Client: A tyrosine juts from a helix at the binding site of my target, a bacterial STAS/SEC14 domain-containing protein.

Target sequence: MEKEVGCFKIWTDENDRRIVYSKGHGVAKAHEVEWLYETIAEFSKGWQDETGWAYVALIEELQQVSPKGSTRYVKLHETLASNHCKYIAYIEGNSYEVSVQAARHKKMSNTPQTENKYFITLDEGLEWLASKGF

My starting 87-residue minibinder: SEEEEKIIEELAKEFSLKHMKQLVAHNIPYAKQAIKKAKEKGDEKILKEVEEELEKLEEFAKGKLSLEERKETLRIFFRLSWILYGD

The predicted pose of the binder on its target:
């Protein structure tokens, strides 16, 4: 499955792993983040079991967001956790400030059932998910 | 608040020293932008506060960046984000 909504592209893994990917660019508006977590929830709806699924966020081309955008990113993390997302791999590249915002949003969501990590490259993130069985 | 400080401490411990040093370096031009914005708005309280924060960041850039300095770097980052992008 694949969809573009605002500044995001969202797709499911080509090799039938339980992974949803997103890639965004620029300053995500609050409603675009809403479309993002609505689309992710749709794509992952078949994985609402004990195995769960994983999310890979390509944030290399994203920029910092406003407080309204931040509120929606907190809601994104709440939505992932409520929908049985087990792992989040953030692919940060050199976007250290965006990673710090993302980390704060994750902490503010209070979702300890979902484990997250930060990686420079996609391959590193995928190796981590493989080690978790995804 | 107590919750905000807990989050700051957790983040300061989770990010690598390299990450945190890069955040210090990133904050310096952000603080200068916030100073410019505060001068344009005539907000003397914000101006004085950010000038003090810039001095801290410049000292942090020269040193080893202790845990307490990493926590302060994060507080400054989130405050600058509010000043520059809040509304």

Consultant: That is Tyr96, and the target helix continues through Glu97 and Val100 to positively charged Arg104 and Lys107. Your binder meets it with helices 1, 2 and 4. All structures and binding outcomes here are computer predictions, not measurements.

Client: I'm considering ordering the binder's L11I variant. Does it bind better or worse than the start?

Consultant: Better; predicted binding improves, so the edit stays. On helix 1, isoleucine rests against the target's Ala103, Arg104 and Lys107, as leucine did. Binder Leu23 and Tyr30 now reach target Glu97, and binder Leu74 reaches target Val100, suggesting that the different branching lets the helices settle closer.

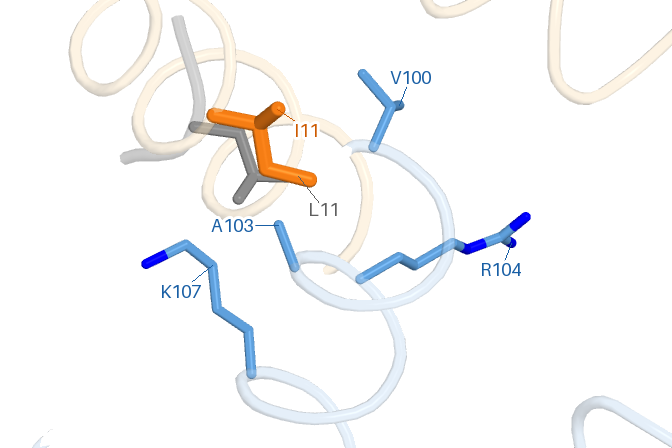
L11I beside target Ala103, Arg104 and Lys107, with the old side chain gray, the new one orange and target residues blue. In every panel, a dashed line is a polar contact in that particular model; only those that persist from model to model count as bonds in the text.

Client: Does H19L compromise binding relative to the best design so far?

Consultant: Yes, it is predicted to, so we drop it. Leucine on helix 2 still touches target Tyr96 but loses histidine's hydrogen bond to that residue's backbone. It may also fit the tyrosine less well than a flat ring does.

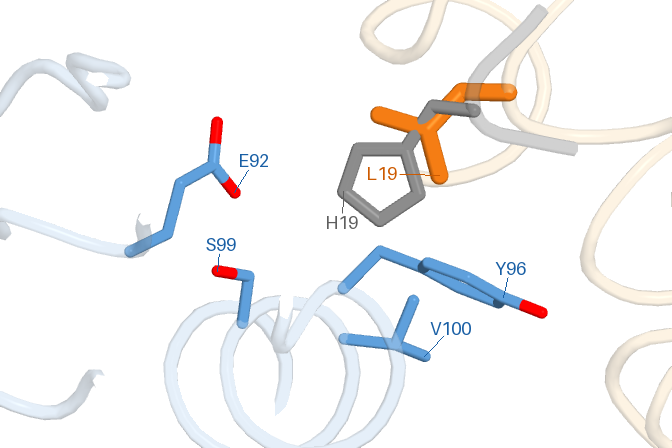
H19L near target Tyr96, Ser99 and Val100.

Client: How does binding shift, if at all, with F15K and H19F?

Consultant: It shifts upward in the prediction, and both carry forward. Binder loop residue 15 trades packing against the target's Ser99, Val100, Ala103 and Tyr118 for a salt bridge to Glu92 and a hydrogen bond to Ser99. Binder Phe19 lacks histidine's hydrogen bond but covers target Tyr96, Ser99 and Val100. The new ring plausibly takes over surface the old one vacated, though the credit belongs to the pair.

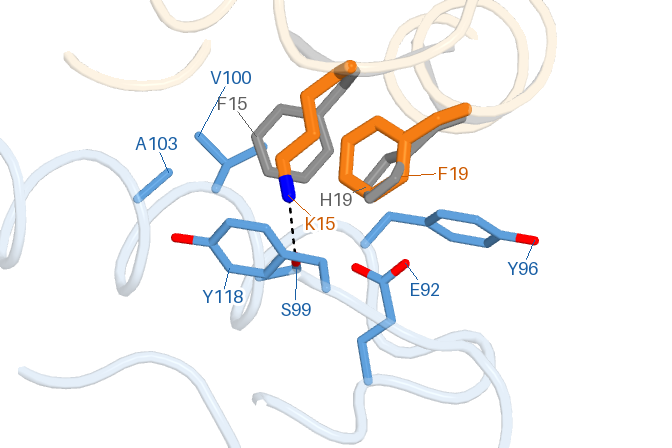
F15K and H19F among target Glu92, Tyr96, Ser99 and Val100.

Client: Would Q22P with Y85L raise or lower binding?

Consultant: Lower it sharply, by the prediction. Binder residues 22 and 85 still touch target Tyr96 and Gln64 respectively, but binder Tyr30 moves its hydrogen bond from target Glu97 to Gln64. Proline may distort helix 2, although the smaller side chain at 85 could also contribute.

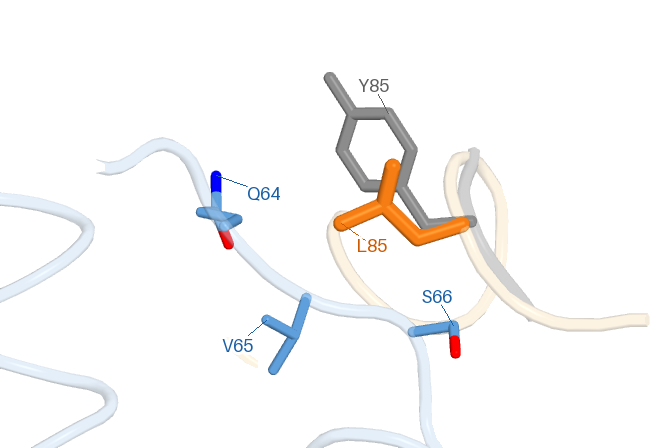
Y85L beside target Gln64, Val65 and Ser66.

Client: Evaluate the effect of E14P and F19D on affinity.

Consultant: Predicted affinity decreases greatly. Binder Glu14 had paired with target Lys107 and leaned on Tyr118, while binder Phe19 covered the patch around target Val100. This design cannot be placed reliably, so its contacts are unknown. Proline in helix 1 and a charge on a largely nonpolar patch are both plausible causes.

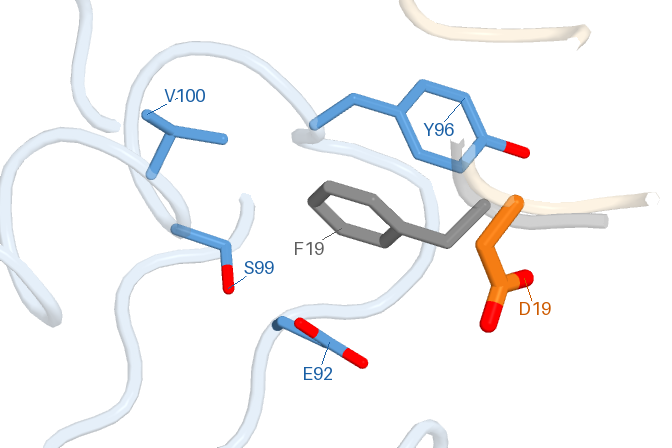
F19D laid onto the earlier design's pose, near target Tyr96, Ser99 and Val100.

Client: What consequence does E3K have?

Consultant: Essentially none; modelled binding is unchanged, and we keep glutamate. This helix 1 residue merely grazes the target, at Asn110 before and Met108 after, which probably explains why reversing its charge matters little.

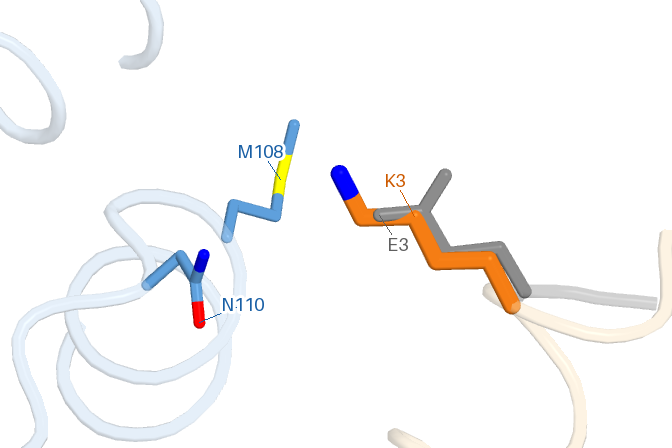
E3K near target Met108 and Asn110.

Client: Would a design with E4W and F77R bind better or worse?

Consultant: Far worse; predicted binding plunges. Binder residue 4 exchanges its salt bridge to target Arg104 for simple packing. On helix 4, binder Phe77 had nestled among target Gln64, Glu97, Val100 and Gln101; arginine hydrogen-bonds to Gln64 and touches Glu97 but leaves the other two. Either loss could matter.

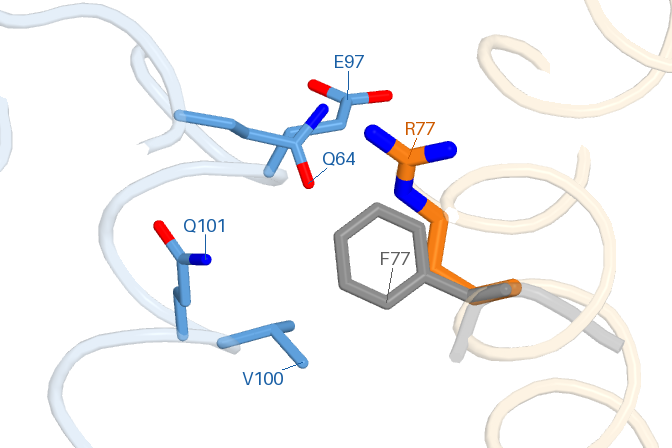
F77R among target Gln64, Glu97, Val100 and Gln101.

Client: Do L47A and S81N compromise binding?

Consultant: No, they are a predicted improvement, and both join the best design so far. On helix 4, binder Asn81 keeps serine's hydrogen bond to target Gln64 and adds one to the Val65 backbone, while binder Tyr85 gains contact with target Ser66. The amide's longer reach is an appealing explanation. Residue 47, on helix 3, has no lasting target contact either way, but an indirect contribution remains possible.

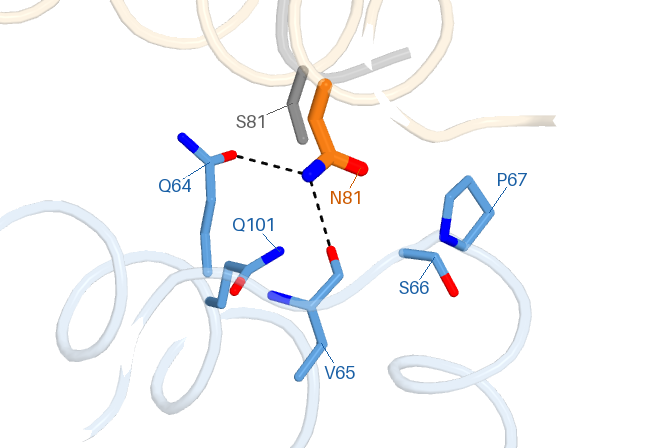
S81N beside target Gln64, Val65 and Ser66.

Client: How does binding shift with E14Q and F77D?

Consultant: Computed binding shifts steeply downward. Binder Gln14 stays against target Tyr118 but loses the salt bridge to Lys107. Binder Asp77 gives up the ring's packing and puts a negative charge near target Glu97, which probably repels it.

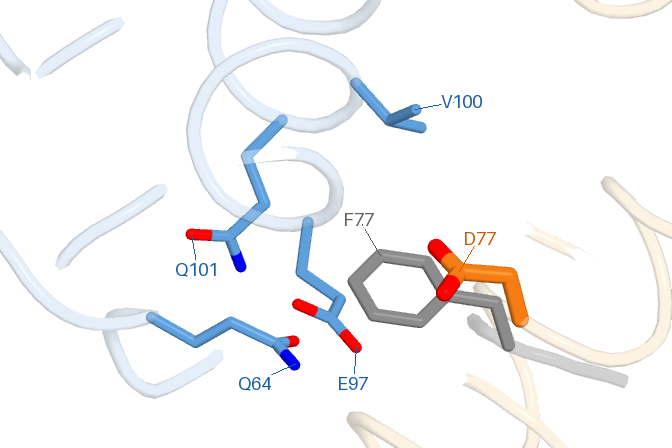
F77D among target Gln64, Glu97, Val100 and Gln101.

Client: Would G86L be expected to raise or lower binding?

Consultant: Neither; expected binding is about the same, so glycine stays. Leucine in this binder loop rests on target Pro67, which glycine only brushed, but extra contact at the rim apparently adds little.

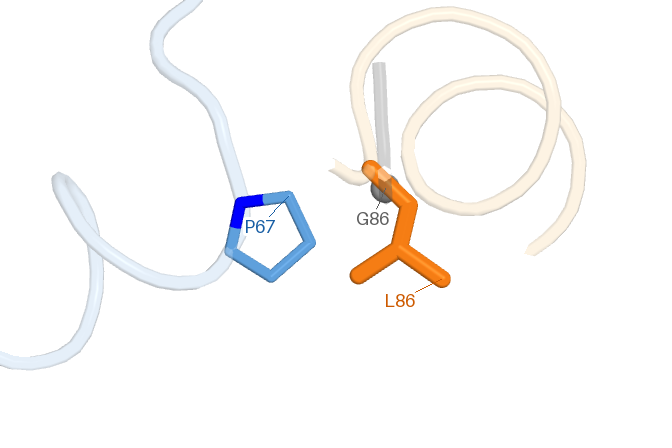
G86L beside target Pro67.

Client: How do Y30F and L74K affect affinity?

Consultant: Modelled affinity falls a long way, with no dependable pose to inspect. Phenylalanine lacks the hydroxyl that binder Tyr30, on helix 2, offered target Glu97. Lysine puts a charge on helix 4 where binder Leu74 met target Val100. Either could be responsible.

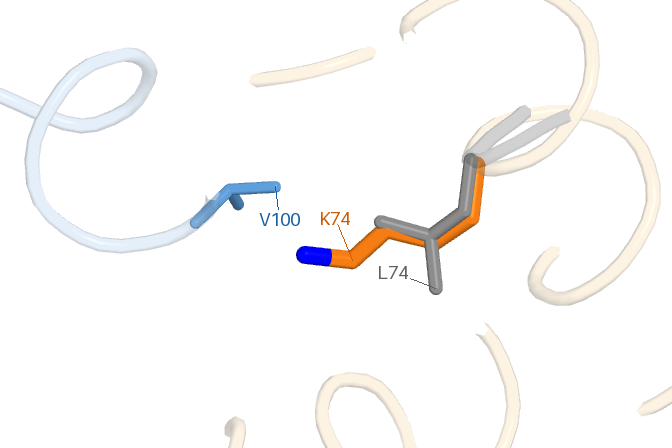
L74K laid onto the earlier design's pose, beside target Val100.

Client: What follows from F77H alone?

Consultant: Predicted binding becomes much weaker. Histidine keeps contact with the target's Glu97 but loses Gln64, Val100 and Gln101. This design isolates position 77, and suggests that a smaller, polar ring cannot replace phenylalanine's hydrophobic bulk, consistent with the arginine and aspartate designs.

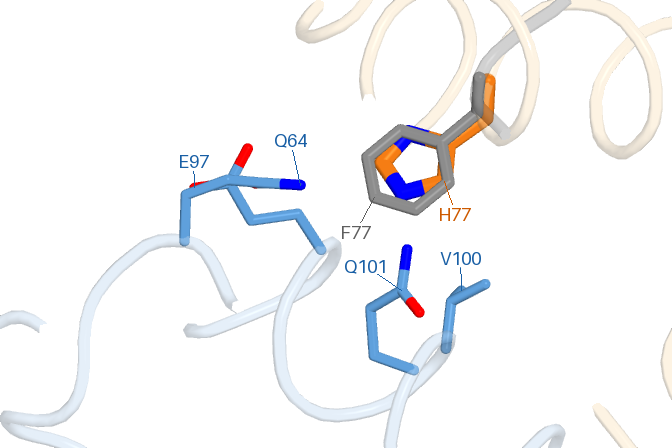
F77H among target Gln64, Glu97, Val100 and Gln101.

Client: If I order I11Y with F19S, should I expect better or worse binding?

Consultant: Expect far worse. The binder has no trustworthy placement, so I can only infer why. Tyrosine may be too bulky where binder Ile11 fitted against target Ala103 and Arg104, and serine is probably too small to cover target Tyr96 and Val100.

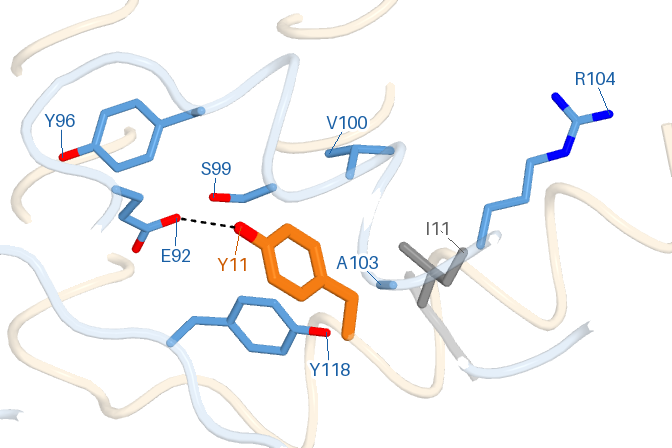
I11Y with target Val100, Ala103, Arg104 and Tyr118.

Client: Does H26I compromise binding?

Consultant: No, it roughly matches the best design so far in predicted binding, and histidine stays. Isoleucine on helix 2 still touches target Tyr96 but gives up packing and hydrogen bonding with Glu97. Those contacts may be dispensable, or offset by gains such as a salt bridge from binder Asp87 to target Lys68.

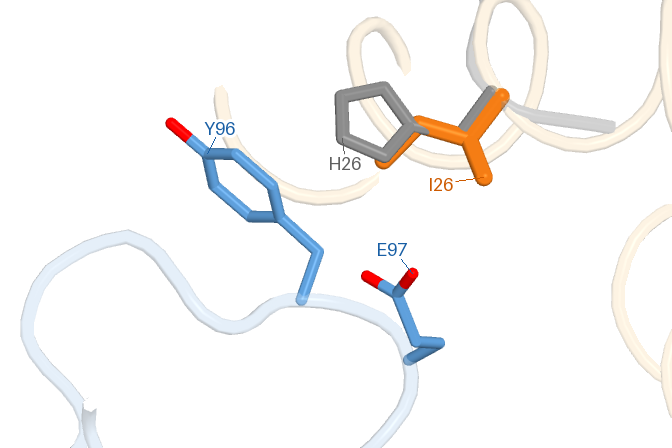
H26I beside target Tyr96 and Glu97.

Client: Does binding shift at all with K15L?

Consultant: It shifts downward in the prediction. The binder loop loses its salt bridge to target Glu92 and hydrogen bond to Ser99, and leucine scarcely reaches target Val100. That suggests lysine's polar contacts contribute in their own right.

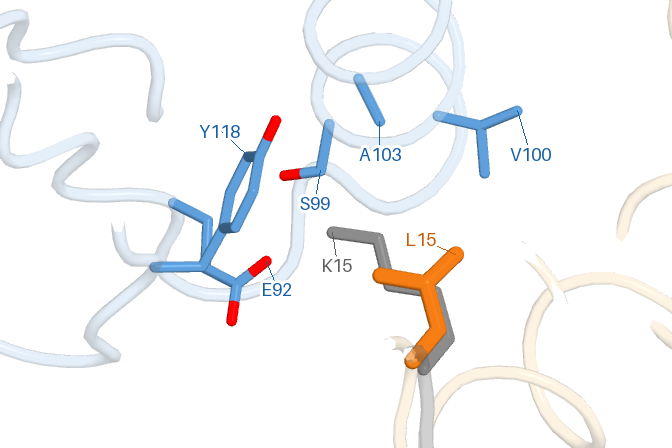
K15L near target Glu92, Ser99 and Val100.

Client: Would E4H with E14D raise or lower binding?

Consultant: Neither; computed binding stays about level, so they are not adopted. Binder His4 loses the salt bridge to target Arg104, while binder Asp14 keeps the one to target Lys107 but leaves Tyr118. Binder Glu10 also pairs with that lysine now, perhaps compensating.

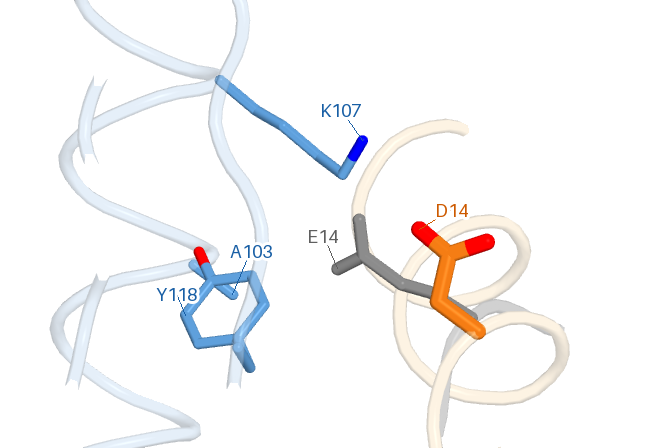
E14D near target Ala103, Lys107 and Tyr118.

Client: Which design comes out best overall?

Consultant: The one carrying L11I, F15K, H19F, L47A and S81N. It is predicted to bind far better than the start, with a confidently modelled interface.

Its sequence: SEEEEKIIEEIAKEKSLKFMKQLVAHNIPYAKQAIKKAKEKGDEKIAKEVEEELEKLEEFAKGKLSLEERKETLRIFFRLNWILYGD

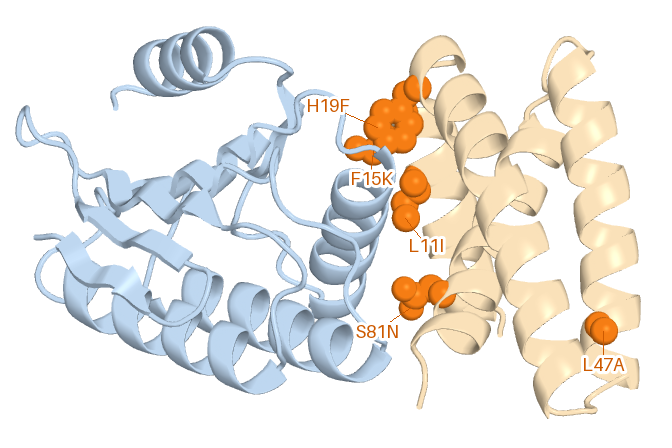
The final complex, with the target pale blue, the binder pale orange and side chains that differ from the start as orange spheres.

Client: What does this target want from a binder?

Consultant: The predictions favor a hydrophobic center along the target helix: binder Phe77 and Phe19 around target Val100, accompanied by binder Leu74 and Phe78, and compact Ile11 against target Ala103. Around that center they favor matched polar partners, from binder to target: Lys15 to Glu92, an acid at 14 to Lys107, Tyr30 to Glu97, and Asn81 to Gln64 and the Val65 backbone. Binder positions 3, 26 and 86 tolerate the edits tried.

They disfavor polar or charged replacements for Phe77, and leucine at 15 or 19. With less certainty, because those edits came in pairs, they also argue against proline in the contacting helices, small polar residues at 19, bulk at 11 and charge at 74.